A nanobody on a phage tail assembly protein: a case study in interface design

The most distinctive residue at this site is a glutamate. It sits on a target helix whose other charged residues at the site, two lysines and an arginine, are all basic, so it offers a spot of negative charge in positive surroundings. Nearby lie a greasy patch, built from valine, phenylalanine and cysteine side chains, and an edge of strand and loop. The target is a phage tail assembly protein from Fusobacteriaceae, one of the proteins associated with building the tails of bacterial viruses.

Target sequence: MKETNETEDKNIEEKAETQPKNIKPKIELKEDKVIVTLGGPITFNGEKIGKIELDFNSITGAEICEAESESLGKFFTPLPDVNYSTAYQAAIAAKASGIPFEAILELKSKDFRVITECTKGFLLG

The binder is a nanobody, a single antibody domain that reaches its target mainly through loops. Two matter here: CDR2, the second binding loop, and CDR3, the third.

Starting nanobody: QVQLVESGGGSVQAGGSLRLSCAASGRTFSDFNMAWFRQAPGKERENVAVIVKVEDTEYYAESVKGRFTISRDNAKNTVYLQMNSLKPEDTAVYYCAAAEGPLYEFGRAEKYDYWGQGTQVTVSS

Predicted starting complex, target first:
């Protein structure tokens, strides 16, 4: 399915042909959400992802359990405290954003590190 | 134990520029999220800018976007705030702050563990 209403997306405002590689992500706070504009936008299953909106306050207990199960099923290296697992942090970010876990895993390293650091801040904080 | 010392404050005419510095001592500050806050007379302390320890990602309050730039020099354990196009509304005591842990609520003063004593910035019309 094509992305609809992408014209207001910050991806469209960027000049893709002139955008240098390794641009660091940008962060905004709006109400209770952390908005991360990716430095390296990606395409996942034909859908363009250039901005990730993290709504940590929307996550349910069921989603937390699902995130833990998904992260351990993909990266089988248990830690004493799962909140320090980067894979778990990525899975929680997927729940907070509505973006598939697999798409979060495809983010460029700088974007991924910012996303998981914000998520870690939520989990430990 | 971390100590933060601000410098570079002073008086300037509207439209002018100032550069604030915040030197950290006691520990290597590359492990900190660093921020500038300000407090105008009769107002609550508000966040101005943050430089996140992960990828030096920057966050700015809307009122200063495009005019202020936060940066850090890890070799000197110093964070800077370059303030351009200053307005009388920017008049305030500016505080440097540091948070050691991961953070997602960057603009909330209670999330910061260490504070400087503040430096006065006065912008005359």

Numbering runs sequentially along each chain as shown, not by an antibody scheme. The glutamate is the target's Glu117; its basic neighbors are Lys110, Arg113 and Lys120. Both the structures and the binding outcomes were calculated, not measured, and whether any of these nanobodies really binds is unknown. Each mutant below was compared with the incumbent, the best design up to that point.

The first swap was Lys53Arg, in the binder's CDR2. Lys53 formed a salt bridge with the target's Glu117. The mutant came out ahead in the prediction and became the incumbent. Arg53 kept the salt bridge and also lay against Glu117, though it brought a like charge close to the target's Lys120. Arginine's larger charged group probably suited the glutamate better than lysine's.

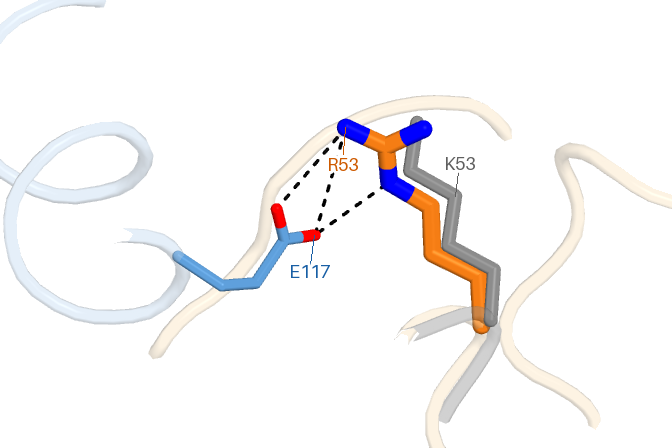
Lys53Arg, with the old side chain in gray, the new one in orange and the target's Glu117 in blue. The close-ups each come from a single predicted structure, whose polar contacts are dashed; the discussion ignores those that don't recur across predictions.

Next came Glu55Gln, also in CDR2. Glu55 rested against the target's Lys110 and Val114 and formed a salt bridge with Arg113. The mutant was predicted to bind worse, so the incumbent stayed. Gln55 still touched Lys110 and Val114, but the salt bridge was gone. The likely reason is the loss of negative charge in a basic part of the target.

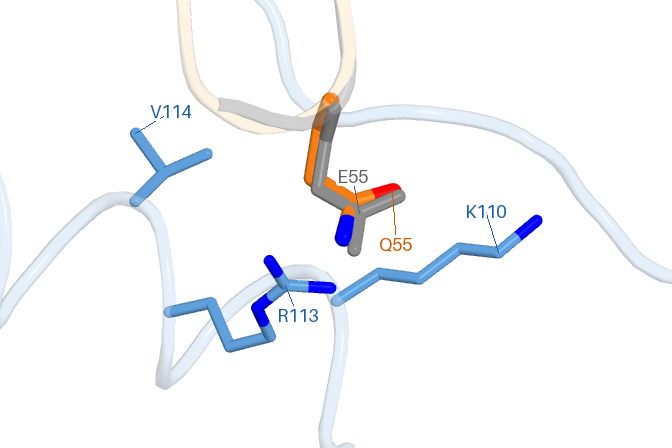
Glu55Gln beside the target's Lys110, Arg113 and Val114.

Glu55Asp tested the same position with the charge retained on a shorter side chain. The incumbent's Glu55 still had its salt bridge to Arg113 and its contacts with Lys110 and Val114. This swap was predicted to be strongly deleterious and was not kept. The model gave no reliable placement for the mutant, so its contacts cannot explain the result; the shorter reach of aspartate is a possible cause.

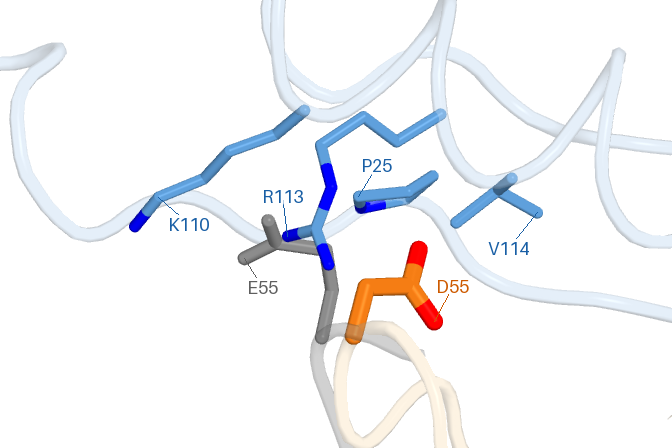
Glu55Asp laid onto the earlier design's pose, with the target's Pro25, Lys110, Arg113 and Val114.

Attention then moved to CDR3 with Pro102Thr. Pro102 lay against the target's Lys120 and Gly121. The mutant fell far behind in the prediction, and the incumbent was retained. Thr102 actually gained a contact with Glu117 and a side-chain hydrogen bond to the backbone of Gly121, while keeping Lys120. Elsewhere, however, the binder's Tyr104 and Phe106 both lost contact with the target's Cys118, which may have outweighed the new hydrogen bond.

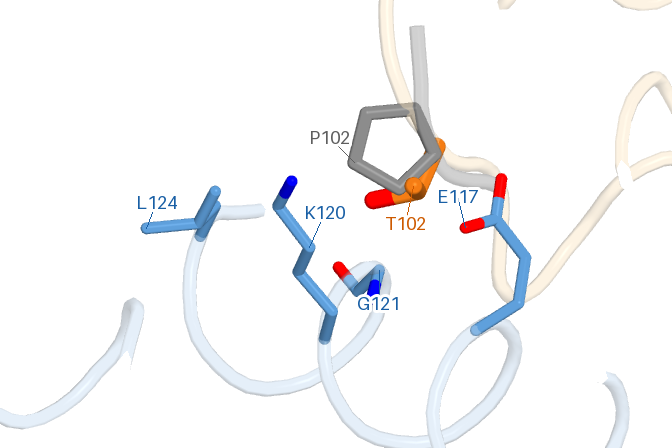
Pro102Thr near the target's Glu117, Lys120, Gly121 and Leu124.

Pro102Leu put a larger, wholly nonpolar side chain at the same place, where proline had been touching Lys120 and Gly121. It was expected to hurt binding badly, and the incumbent stood. No trustworthy pose emerged for this mutant, so the contacts leave the result unexplained. It does suggest that greasiness alone was not what the position needed.

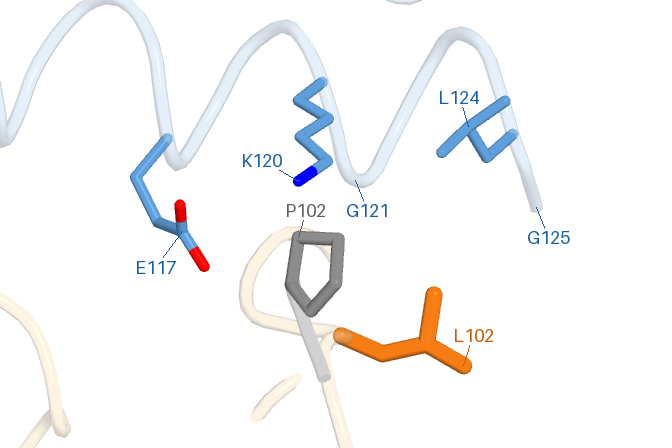
Pro102Leu near the target's Glu117, Lys120, Gly121, Leu124 and Gly125.

Arg53Thr returned to CDR2 and to the residue paired with Glu117. Arg53 held its salt bridge there, with the target's Lys120 close by. The swap was predicted to be very harmful and was set aside. Thr53 made only a marginal contact with Glu117, although the binder's Pro102 now touched that glutamate. Threonine carries no charge to pair with the acid, which probably accounts for much of the loss.

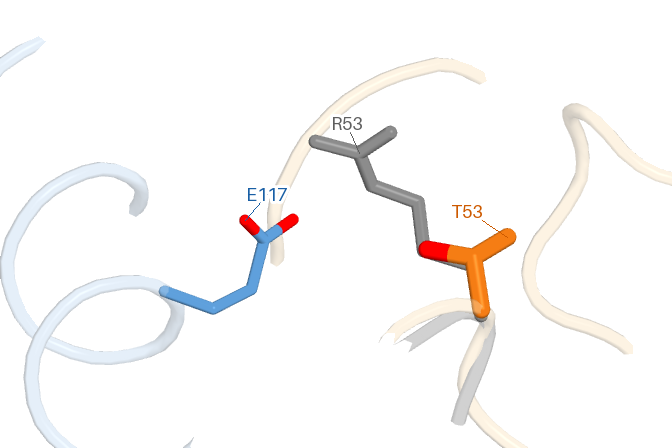
Arg53Thr beside the target's Glu117.

Thr57Val changed a CDR2 residue that touched the target's Lys26, Ile27 and Val114. The two side chains are similar in size, but valine has a methyl group where threonine has a hydroxyl. The mutant was predicted to bind better and became the new incumbent. Val57 met Pro25, Lys26 and Ile27, giving up Val114. A nonpolar side chain plausibly sat more comfortably against the proline and isoleucine.

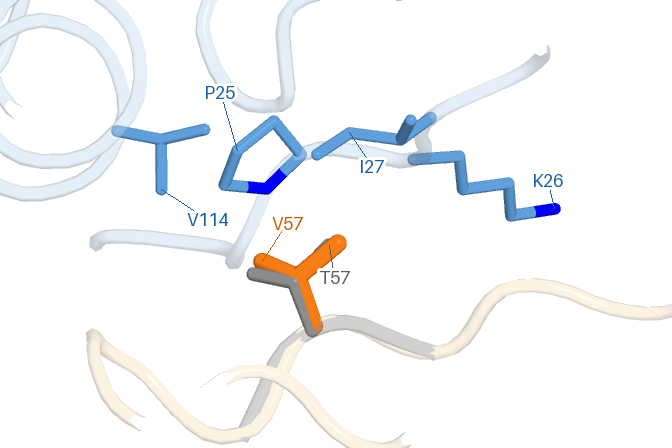
Thr57Val, with the old binder laid onto the new pose, near the target's Pro25, Lys26, Ile27 and Val114.

Pro102Arg tried a long, positively charged side chain in CDR3. Pro102 was still in contact with Lys120 and Gly121. The mutant came out behind in the prediction, and the incumbent held its place. Arg102 made only glancing contact with Gly121 and Gly125. The binder's Tyr59 and Leu103 gained contacts with Ile27 and Glu117, but Glu55 lost Val114, and Tyr104 lost Val34 and Cys118. Repulsion between the new charge and the target's nearby Lys120 may have contributed.

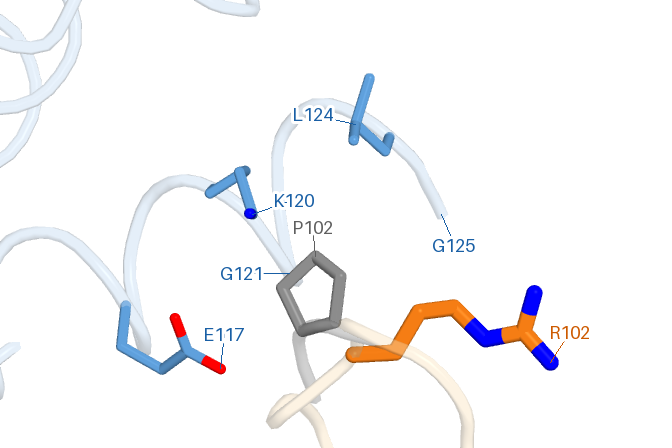
Pro102Arg near the target's Glu117, Lys120, Gly121, Leu124 and Gly125.

Val52Leu altered a CDR2 residue at the margin of the interface, where Val52 only grazed the target's Ile27. The mutant was predicted to bind far better and was carried forward. Leu52 itself still only grazed Ile27. Around it, Pro102 gained contact with Glu117, while Val57 lost Lys26 and Phe106 lost Cys118. These mixed changes do not explain so large a gain.

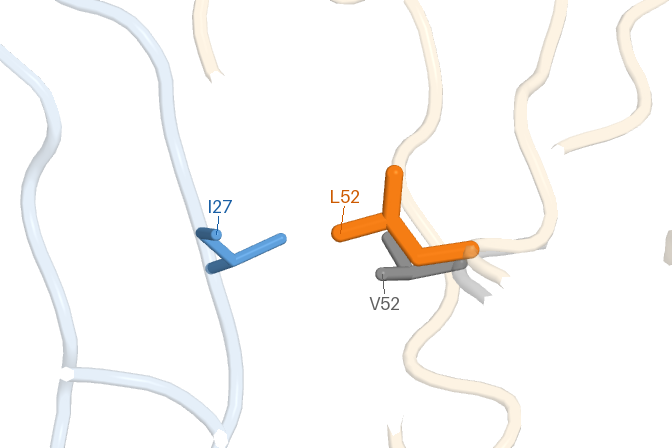
Val52Leu beside the target's Ile27.

Val54His was made in the middle of the CDR2 contact surface, where Val54 nestled against the target's Arg113, Val114 and Glu117. The swap was expected to hurt severely, so the incumbent was unchanged. His54 kept only Glu117. Histidine is more polar than valine, and that may have made it a poorer partner for Val114.

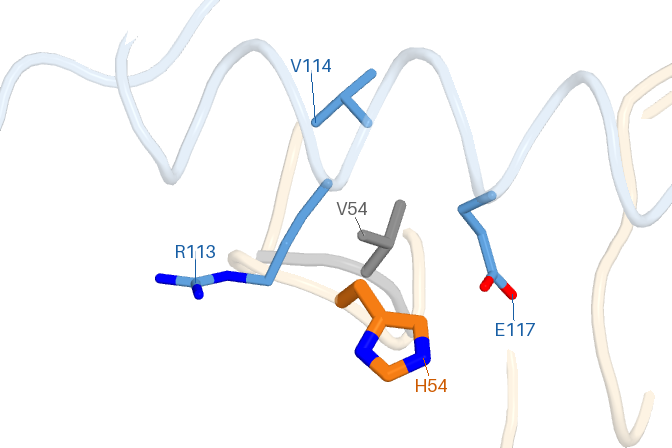
Val54His near the target's Arg113, Val114 and Glu117.

Val54Trp placed a large aromatic side chain at the same spot, replacing the valine's contacts with Arg113, Val114 and Glu117. This mutant too was predicted to be strongly deleterious, and it was dropped. Trp54 touched Arg113 and Glu117 but not Val114. The binder's Leu52 gained Ile27, yet Glu55 lost a salt bridge with Lys110, Pro102 lost Glu117 and Tyr104 lost Val34. Tryptophan was probably too big to fit without disturbing its neighbors.

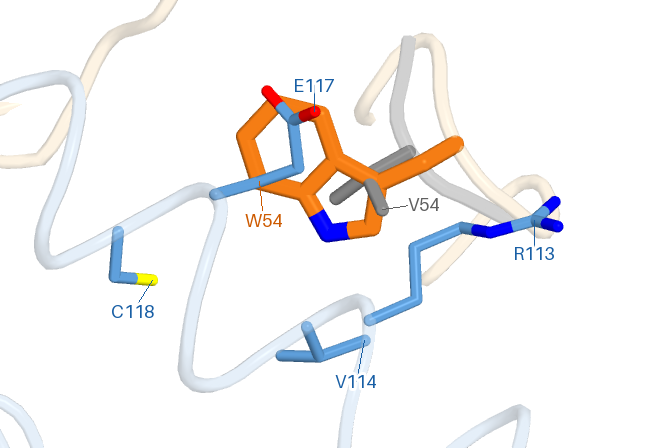
Val54Trp near the target's Arg113, Val114, Glu117 and Cys118.

Tyr104Val cut back a large CDR3 side chain. Tyr104 reached into the greasy patch, touching the target's Val34, Phe56, Cys118, Gly121 and Phe122. The mutant was predicted to bind worse, and the incumbent remained. Val104 kept most of these contacts but lost Val34. The smaller side chain, with no aromatic ring, probably covered less of the patch.

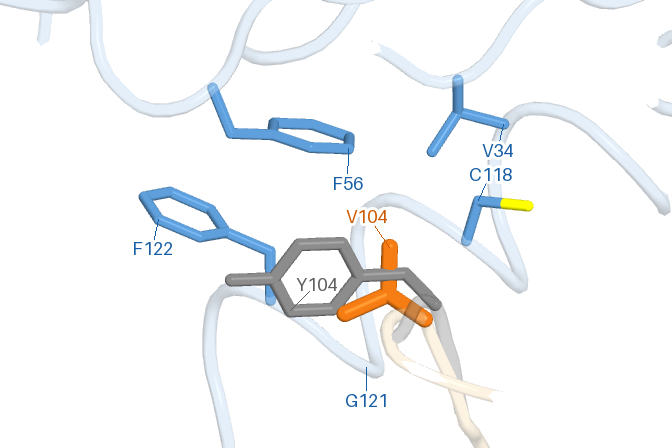
Tyr104Val among the target's Val34, Phe56, Cys118, Gly121 and Phe122.

Arg53Lys restored the original residue at position 53, now in the company of Leu52 and Val57. Arg53 had its salt bridge with Glu117, and Lys120 was still nearby. The swap was predicted to be harmful, and arginine was kept. Lys53 settled into no lasting contact with the target, and Glu55 lost its salt bridge with Lys110. Lysine has the same charge as arginine, so charge alone seems not to be enough; arginine's larger charged group may hold the glutamate better.

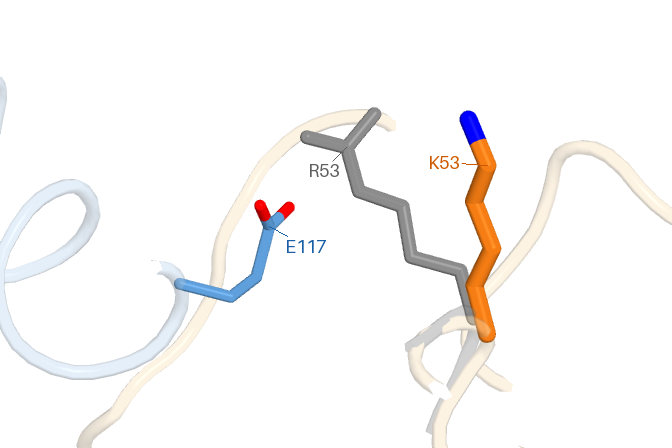
Arg53Lys beside the target's Glu117.

Pro102Phe brought an aromatic ring to the CDR3 position where Pro102 lay against Glu117, Lys120 and Gly121. The mutant came out far behind in the prediction and went no further. Phe102 held on to Glu117 and Lys120 but exchanged Gly121 for Leu124. Elsewhere, Tyr104 lost Val34, and Arg53 no longer sat close to Lys120. The bulk of phenylalanine may have shifted the loop away from its better fit.

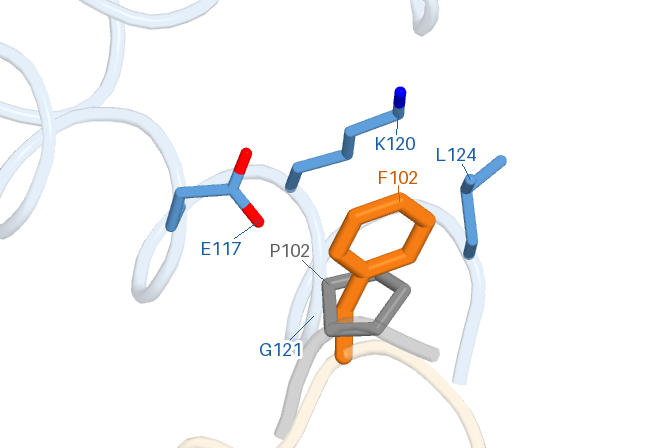
Pro102Phe near the target's Glu117, Lys120, Gly121 and Leu124.

Arg53Phe replaced the charged partner of Glu117 with an uncharged aromatic one. Arg53 was still salt-bridged to that glutamate, near Lys120. The mutant was predicted to bind worse, leaving the incumbent in place. Phe53 found no stable contact on the target, though Val57 gained Val114. As with threonine, the likely problem is that nothing remained to pair with the acid.

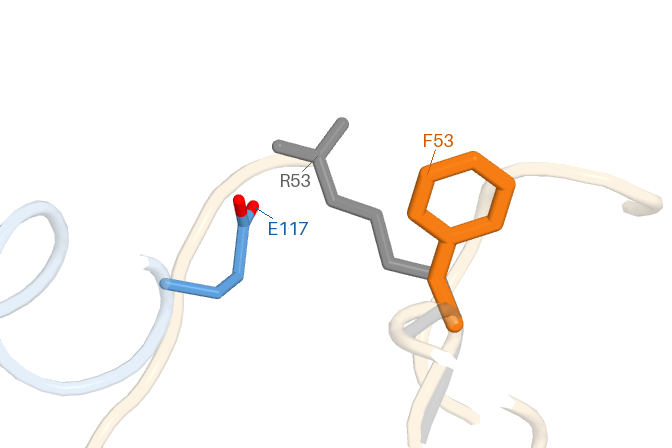
Arg53Phe beside the target's Glu117.

Gly107Tyr added a large side chain to CDR3 where Gly107 had merely brushed the target's Leu29. The swap was predicted to be deleterious and was not adopted. Tyr107 did lie against Leu29, and Val57 gained Val114, but Tyr104 lost Cys118. The added bulk may have disturbed the loop enough to cancel the extra contact.

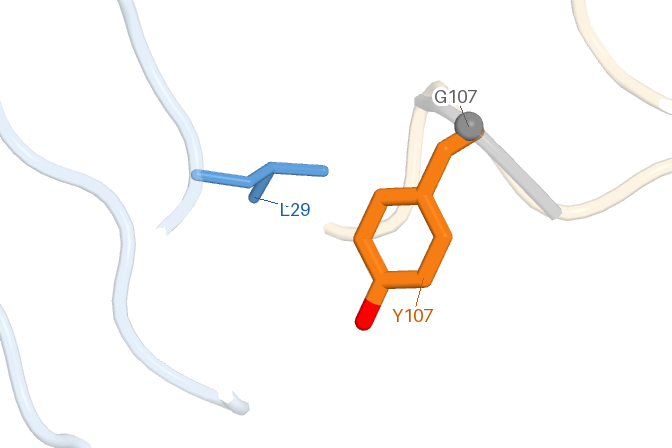
Gly107Tyr beside the target's Leu29.

Val57Tyr enlarged the CDR2 residue that touched the target's Pro25 and Ile27. It was expected to hurt binding greatly, and valine was retained. Tyr57 touched Pro25, Val36 and Val114 and formed a hydrogen bond with Asp111, but it lost Ile27. In addition, Glu55 lost its salt bridge with Lys110, and Asp56 lost its backbone hydrogen bond to Lys24. Tyrosine's size probably came at the expense of these neighboring contacts.

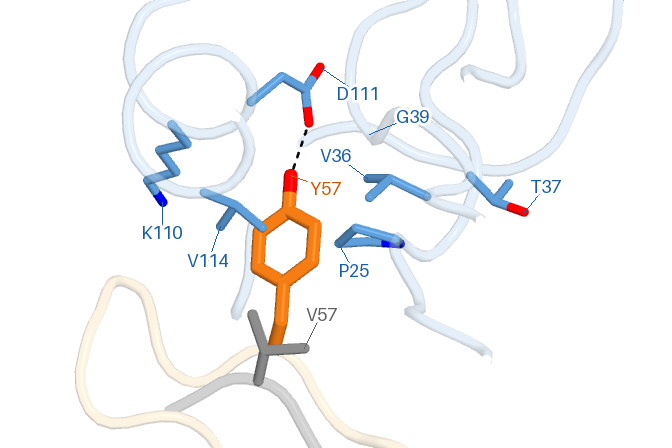
Val57Tyr near the target's Pro25, Val36, Thr37, Gly39, Lys110, Asp111 and Val114.

Leu52Phe put an aromatic side chain where Leu52 only skimmed the target's Ile27. The mutant was predicted to bind worse, and the incumbent kept its leucine. Phe52 made firmer contact with Ile27, and Val57 regained Lys26, but Pro102 lost Glu117 and Tyr104 lost Cys118. The larger ring may have pushed the loops out of their better arrangement.

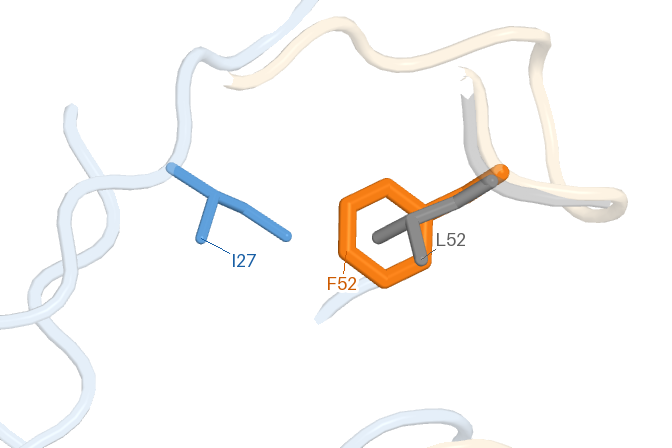
Leu52Phe beside the target's Ile27.

The overall best design therefore carried Val52Leu + Lys53Arg + Thr57Val, and it was predicted to bind far better than the starting nanobody.

Final nanobody: QVQLVESGGGSVQAGGSLRLSCAASGRTFSDFNMAWFRQAPGKERENVAVILRVEDVEYYAESVKGRFTISRDNAKNTVYLQMNSLKPEDTAVYYCAAAEGPLYEFGRAEKYDYWGQGTQVTVSS

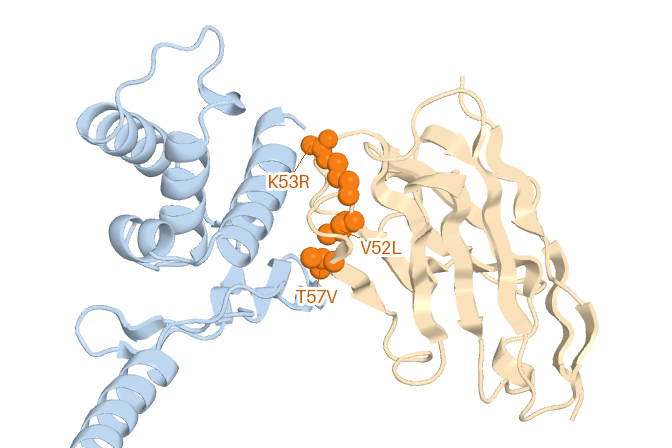
The whole final complex, with the target in pale blue, the binder in pale orange and the side chains that differ from the start as orange spheres.

What this target wants from a binder, as far as the predictions show, is a CDR2 matched to its charges and a CDR3 that fills its greasy patch. At position 53 they favored arginine, paired with the target's Glu117; lysine fell short despite its charge, and the uncharged threonine and phenylalanine also lost ground. At 55 they favored glutamate, facing Lys110 and Arg113. Glutamine lacked the charge and aspartate the length, though the aspartate result came without a dependable pose.

Between these charges, position 54 favored valine, a compact nonpolar residue against Val114; histidine and tryptophan both lost that contact. Position 57 also favored valine, beside Pro25 and Ile27, over the more polar threonine and the bulkier tyrosine. Leucine did best at 52, ahead of valine and phenylalanine, for reasons the contacts do not reveal.

In CDR3, position 104 favored tyrosine over valine, consistent with a need for a large aromatic side chain among Val34, Phe56, Cys118 and Phe122. Position 102 favored proline over everything tried, whether small and polar, greasy, charged or aromatic. Its compact, rigid ring is a plausible reason, but not a proven one. Glycine was favored over tyrosine at 107.

Other binder residues contributed contacts but were never varied: Asp56 and Glu58 at Lys24, Tyr59 at Glu28 and Leu29, and Phe106 at Ile27 and Leu29. Their importance remains untested. The predictions caution against removing the charges that face Glu117 and the basic helix residues, and against adding bulk at 52, 54, 57, 102 or 107. They also warn against judging a swap by its own new contacts: several mutants gained a contact or a hydrogen bond and were still predicted to bind worse, often with losses elsewhere in the interface.